Student: The site on this YlxM family DNA-binding protein is mostly helical, with greasy side chains lying among charged ones. How does a nanobody cover the former without stranding the latter away from water?

The target sequence is: MKMWDLSKTNELNLLYDLYGKLLTPKQQKYFSLYLMENFSLQEIANELNVSRSAVHDAISKIINILNTYEEKMQLLAKDIRRKTLYAYYENETEANVEMLIAELRKID

The starting nanobody, numbered sequentially, is: EVQLVESGGGLVQAGGSLRLSCAASGSIGIILSRRWYRQAPGKQRELVASISLVGSTNYVDSVKGRFTISRDNAENTLYLQMNSLKPEDTAVYYCWDQIFSEDDDEYWGQGTQVTVSS

Tutor: We can compare variants with the parent sequence, the best design so far. All structures and binding outcomes here are computational estimates, and none has been measured.

Student: Take Leu53Tyr, Val54Arg and Glu102Leu. In the nanobody's CDR2, Leu53 touches target Asn67 and hydrogen-bonds through its backbone to Glu11, while Val54 contacts target Glu11, Leu15 and Glu70. In CDR3, Glu102 meets target Leu41 and forms a salt bridge with Arg52.

Tutor: The variant underperforms badly in silico, with no reliable pose. Crowding in CDR2 or the missing charge pair could be responsible.

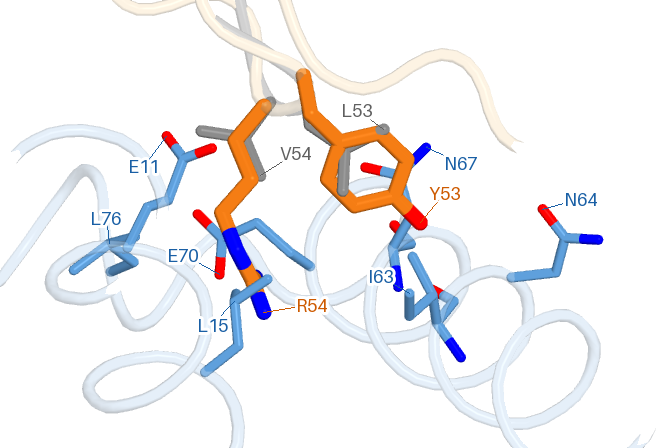
Leu53Tyr and Val54Arg overlaid on the parent pose near target Glu11 and Asn67, with old side chains gray, new ones orange and target residues blue. The close-ups each come from a single predicted structure, whose polar contacts are dashed; some don't hold up in repeat predictions, and the text doesn't count them.

Student: What about Leu53Ile with Asp104Glu? In CDR3, Asp104 only grazes target Lys2.

Tutor: The modelled interaction gets much weaker, and placement is uncertain. Isoleucine branches closer to the backbone, which might disturb the bond to target Glu11.

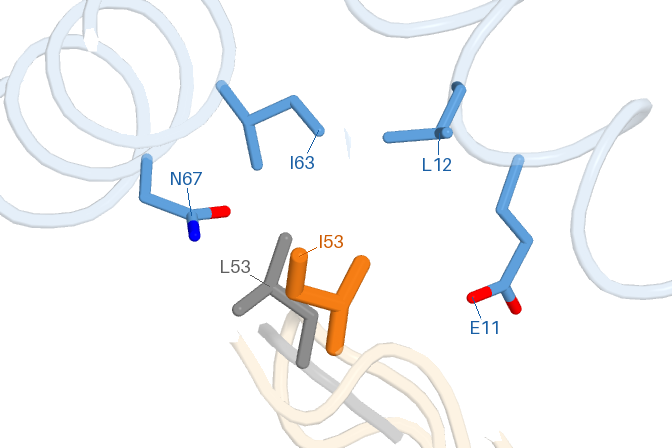
Leu53Ile near target Glu11, Leu12, Ile63 and Asn67.

Student: And Ile30Gln, Arg35Leu and Leu53Arg? In CDR1, Ile30 rests against target Ser60, Ile63 and Asn64, and Arg35 pairs with target Asp5.

Tutor: This underperforms heavily in silico, without a dependable pose. Polar groups replacing hydrocarbon near target Ile63 may be costly to bury.

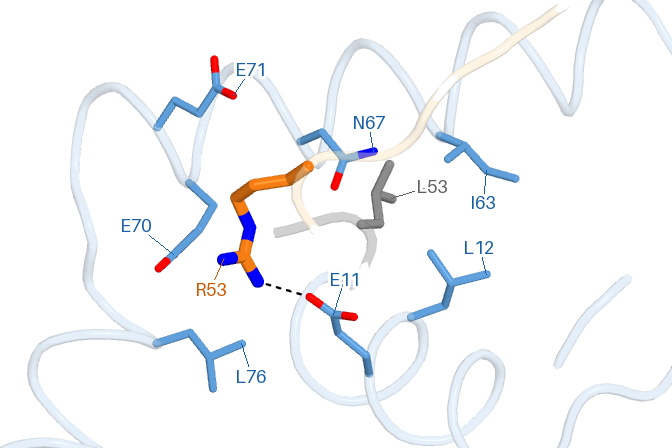
Leu53Arg near target Glu11, Ile63 and Asn67.

Student: Val54Ile with Phe100Tyr? In CDR3, Phe100 nestles among target Tyr34, Leu41, His56, Ile59, Ser60 and Ile63.

Tutor: The modelled interaction weakens sharply, leaving no trustworthy pose. Both additions are small, so either spot may be tight.

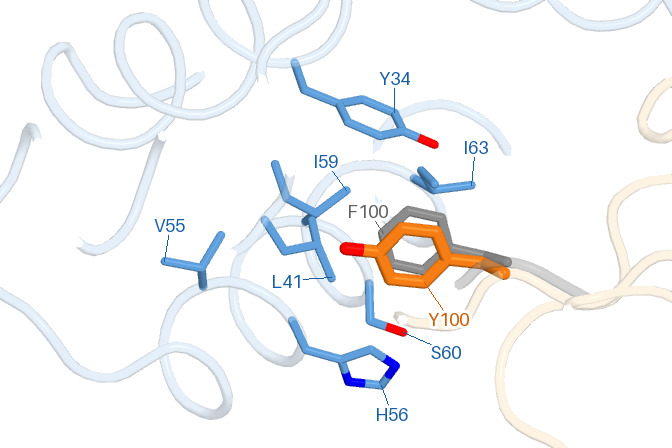
Phe100Tyr among target Tyr34, Leu41, His56 and Ile59.

Student: Suppose we combine Ser52Val and Phe100Asn. In CDR2, Ser52 hydrogen-bonds to target Glu11.

Tutor: That greatly underperforms in silico and finds no convincing placement. Valine cannot offer the hydroxyl's bond, and asparagine probably underfills the ring's largely greasy pocket.

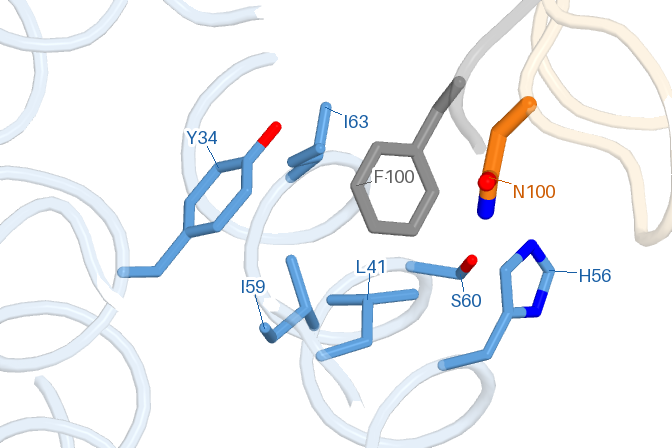
Phe100Asn overlaid on the parent pose near target Leu41, Ile59 and Ile63.

Student: How about Phe100Gln and Glu102Tyr, replacing both neighbours of target Leu41?

Tutor: The modelled interaction is far weaker, with no settled pose. Losing the buried ring could suffice, though the swaps cannot be separated.

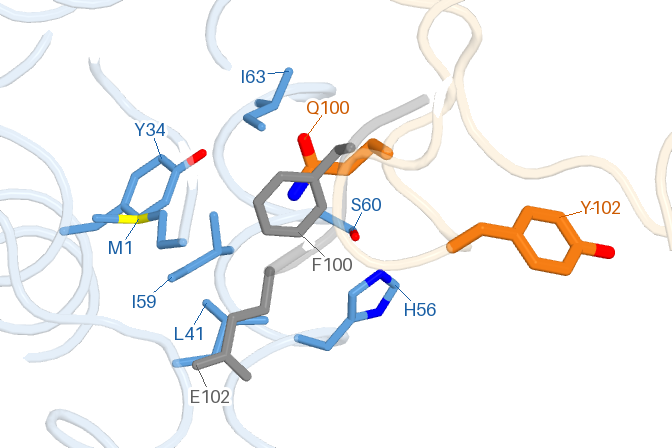
Phe100Gln and Glu102Tyr overlaid on the parent pose near target Tyr34, Leu41 and His56.

Student: Val54Leu with Ser56His? Ser56, also in CDR2, just brushes target Glu11.

Tutor: It underperforms by a wide margin in silico, and its pose is unreliable. Both residues grow, perhaps crowding the loop.

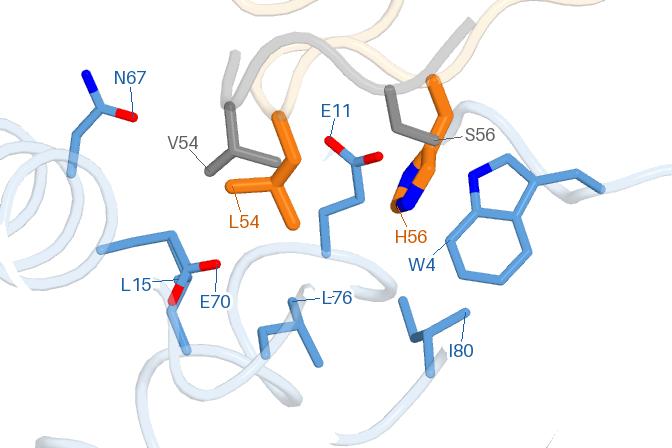
Val54Leu and Ser56His near target Glu11, Leu15 and Leu76.

Student: Consider Ile30Leu and Leu53Tyr, whose original residues touch target Ile63 and Asn67, respectively.

Tutor: The modelled interaction gets much weaker, without a credible pose. Both positions stay largely hydrophobic, suggesting that shape matters too.

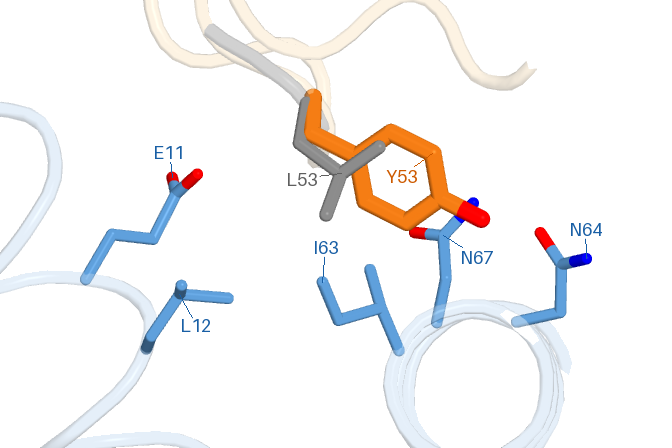
Leu53Tyr overlaid on the parent pose near target Glu11, Ile63 and Asn67.

Student: What do Val54Gly, Phe100Leu and Glu102Asp do to positions facing target Leu15, Ile59 and Arg52?

Tutor: Together they underperform severely in silico, and no clear pose emerges. All shrink, potentially leaving gaps or shortening the acid's reach.

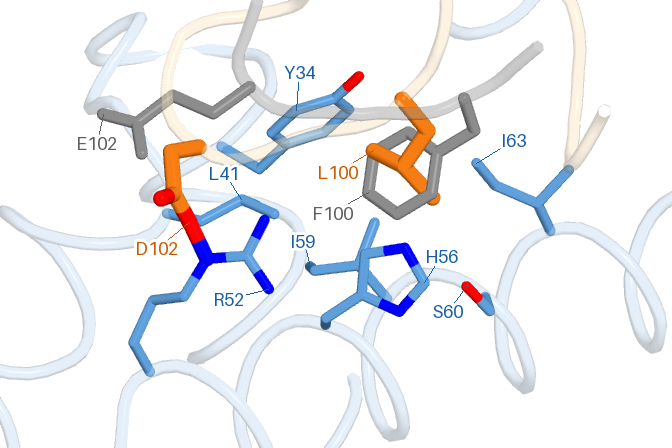
Phe100Leu and Glu102Asp near target Leu41, Arg52 and Ile59.

Student: And Phe100Tyr, Glu102Arg and Asp104Glu, covering the pocket ring, the partner of target Arg52 and a marginal contact?

Tutor: The modelled interaction weakens drastically, with placement unresolved. The new arginine might repel target Arg52, and the added hydroxyl may not suit the pocket.

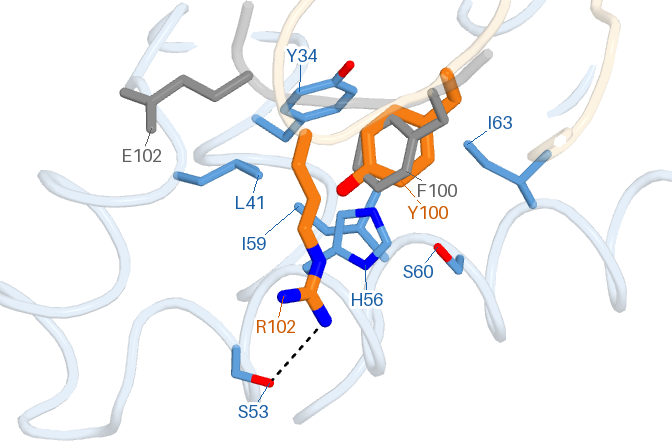
Phe100Tyr and Glu102Arg near target Tyr34, Leu41 and His56.

Student: Ile30Val with Ser56Ile? The old residues lie against target Ser60, Ile63 and Asn64, and lightly beside Glu11, respectively.

Tutor: This outperforms in silico and becomes the parent sequence. Val30 keeps target Ser60 and Ile63 but releases Asn64, and Ile56 skims target Glu11 and Ile80. Nanobody Leu53 gains target Leu12 and Ile63, while Val54 trades target Glu70 for Leu76. Nanobody Leu32 loses target Ile63, and Arg35 loses its salt bridge. Better hydrophobic packing by CDR2 may outweigh those losses, though neither swap is isolated.

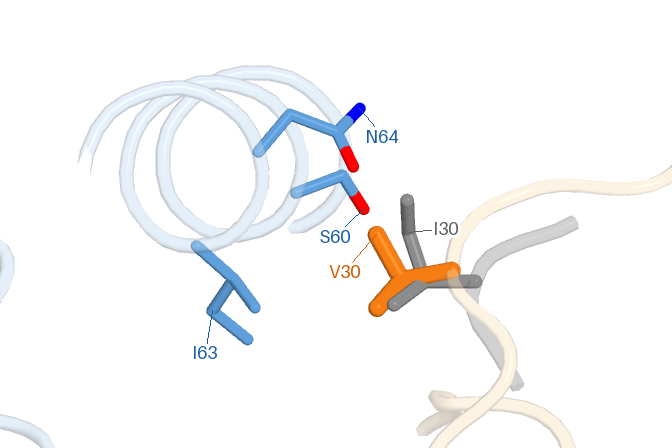
Ile30Val beside target Ser60, Ile63 and Asn64.

Student: Then Ser52Asp and Leu53Phe? Both old residues hydrogen-bond to target Glu11, and Leu53 now touches target Leu12, Ile63 and Asn67.

Tutor: The modelled interaction gets far weaker, with no dependable pose. Aspartate probably repels that glutamate, and the ring may be too bulky.

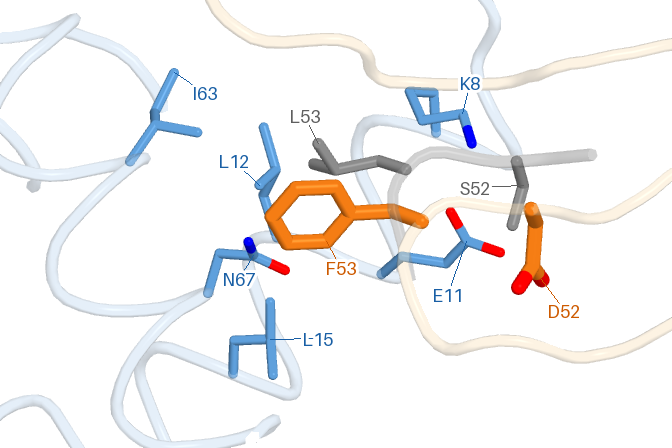
Leu53Phe and Ser52Asp near target Glu11, Leu12 and Ile63.

Student: What about Gln98Tyr and Asp105Glu in CDR3? Gln98 now lies against target Trp4 and hydrogen-bonds to it, while Asp105 has no lasting contact.

Tutor: The modelled interaction gets stronger, and both swaps carry forward. Tyr98 contacts target Trp4 and Lys8, whereas Glu105 remains unengaged. Nanobody Leu32 regains target Ile63 and Val54 returns from target Leu76 to Glu70, but Leu53 loses target Leu12 and Ile63. The ring's broad face plausibly helps, although a contribution from Glu105 cannot be excluded.

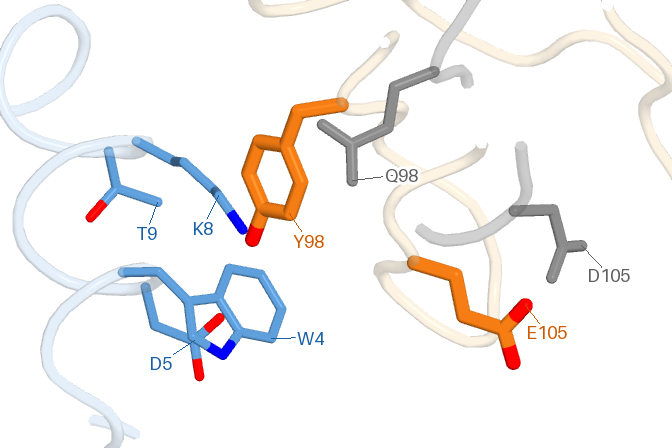
Gln98Tyr and Asp105Glu, with target Trp4 and Lys8.

Student: Val30Asn, Leu53Tyr and Glu102Ser? Val30 touches target Ser60 and Ile63, and Leu53 target Glu11 and Asn67. Glu102 meets target Leu41 and His56, and holds Arg52 by salt bridge and backbone hydrogen bond.

Tutor: The variant strongly underperforms in silico, its pose uncertain. Asparagine and serine offer little hydrophobic surface, and Tyr53 may again crowd CDR2.

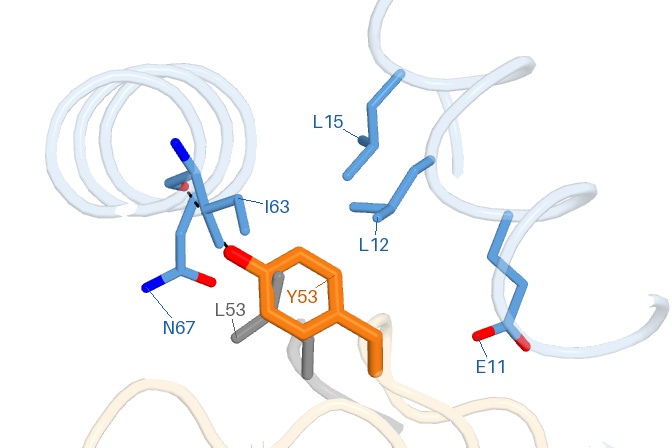
Leu53Tyr near target Glu11, Leu12 and Asn67.

Student: Phe100Tyr with Asp104Trp? Phe100 still occupies its pocket, and Asp104 now grazes target Tyr34.

Tutor: The modelled interaction is much weaker, lacking a reliable pose. Tyr100 has fared poorly with different partners, which casts suspicion on its hydroxyl.

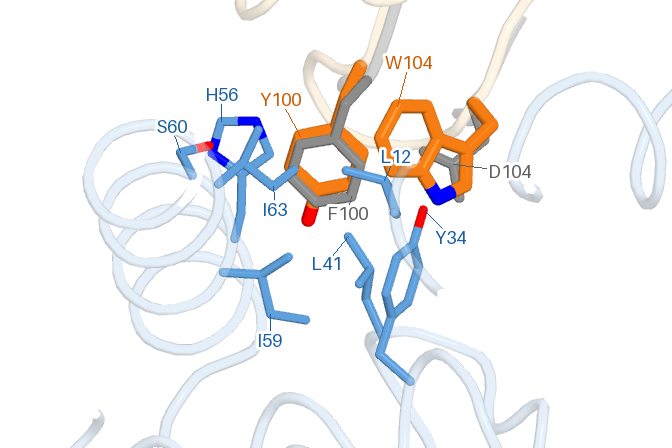
Phe100Tyr and Asp104Trp overlaid on the parent pose near target Tyr34, Leu41 and Ile59.

Student: And Ser52Gly with Glu106Asp? Ser52 bonds to target Glu11, while CDR3's Glu106 hardly reaches target Trp4.

Tutor: This underperforms substantially in silico, though a pose survives. Gly52 merely brushes target Glu11, Asp106 has no steady partner, and Val30 loses target Ser60. New hydrogen bonds, from nanobody Arg35 to target Ser7 and from the Val54 and Ile56 backbones to target Glu11, do not compensate. That suggests the serine hydroxyl matters.

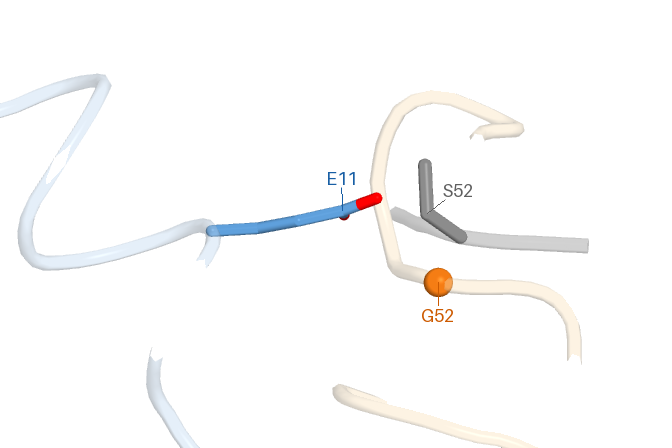
Ser52Gly beside target Glu11.

Student: Leu32Lys with Ser101Thr? In CDR1, Leu32 sits against target Leu12 and Ile63, and CDR3's Ser101 skims target Leu41 and His56.

Tutor: The modelled interaction weakens greatly, with no convincing pose. Burying a charge against greasy residues, near target Lys8, is the likelier problem.

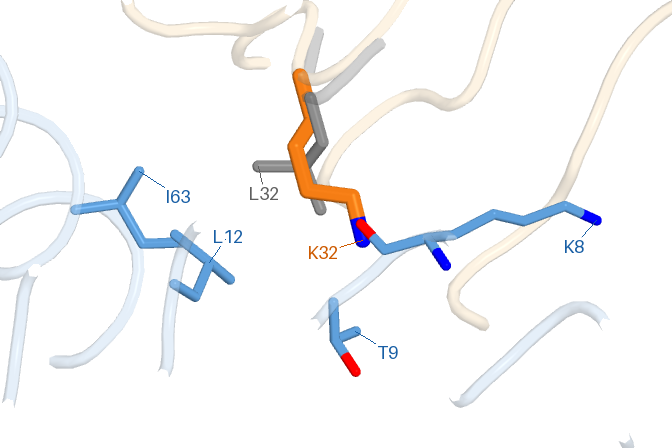
Leu32Lys overlaid on the parent pose near target Lys8, Leu12 and Ile63.

Student: What of Arg35Gln, Val54Thr and Glu102Phe? Arg35 now only brushes target Lys8, Val54 contacts target Glu11, Leu15 and Glu70, and Glu102 still holds target Arg52.

Tutor: It outperforms in silico and becomes the parent sequence. Thr54 keeps valine's contacts and adds a hydrogen bond to target Glu11. Phe102 gives up the salt bridge and target Leu41, but keeps the backbone bond and lies against target Arg52, Ser53 and His56. Gln35 grazes target Ser7. Nanobody Ser33 and Ser52 gain target Ser7 and Leu6, respectively, while Ile56 loses target Ile80. A hydroxyl on a valine-shaped residue and a ring against arginine are both plausible gains, but credit cannot be divided.

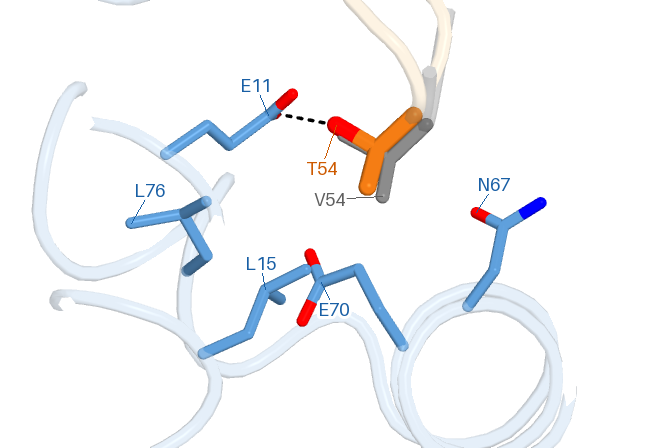
Val54Thr near target Glu11, Leu15 and Glu70.

Student: Which design is best overall?

Tutor: That one, which far outperforms the start in silico and has a confidently predicted interface. It carries Ile30Val, Arg35Gln, Val54Thr, Ser56Ile, Gln98Tyr, Glu102Phe and Asp105Glu.

Its sequence is: EVQLVESGGGLVQAGGSLRLSCAASGSIGVILSRQWYRQAPGKQRELVASISLTGITNYVDSVKGRFTISRDNAENTLYLQMNSLKPEDTAVYYCWDYIFSFDDEEYWGQGTQVTVSS

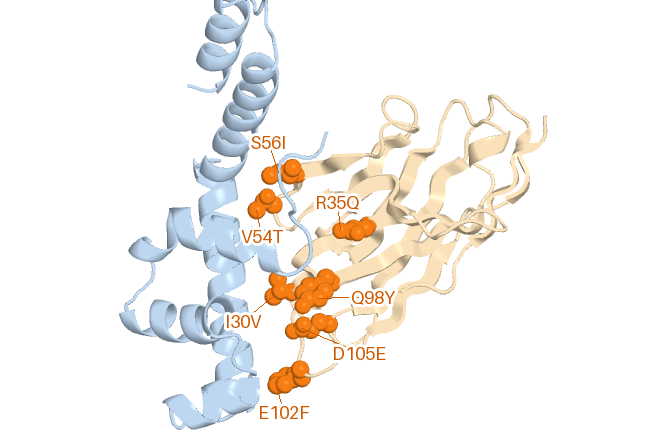
The final complex, with the target pale blue, the nanobody pale orange and changed side chains as orange spheres.

Student: So what does this target want?

Tutor: The predictions favor Phe100 in the pocket around target Ile59, with aliphatic Val30 and Leu32 covering target Ile63. Target Glu11 suits small hydroxyl residues at nanobody positions 52 and 54, plus the backbone of Leu53. Nearby, nanobody Ile56 covers target Leu6 and Leu76. Nanobody Trp96 and Tyr98 lie against target Lys8, which pairs with nanobody Glu106, and Phe102 lies against target Arg52.

They disfavor replacing nanobody Ser52, Leu53 or Phe100, enlarging position 54, and putting polar groups at 30 or 32. Because every variant combines swaps, these preferences are inferences, and real binding remains unknown.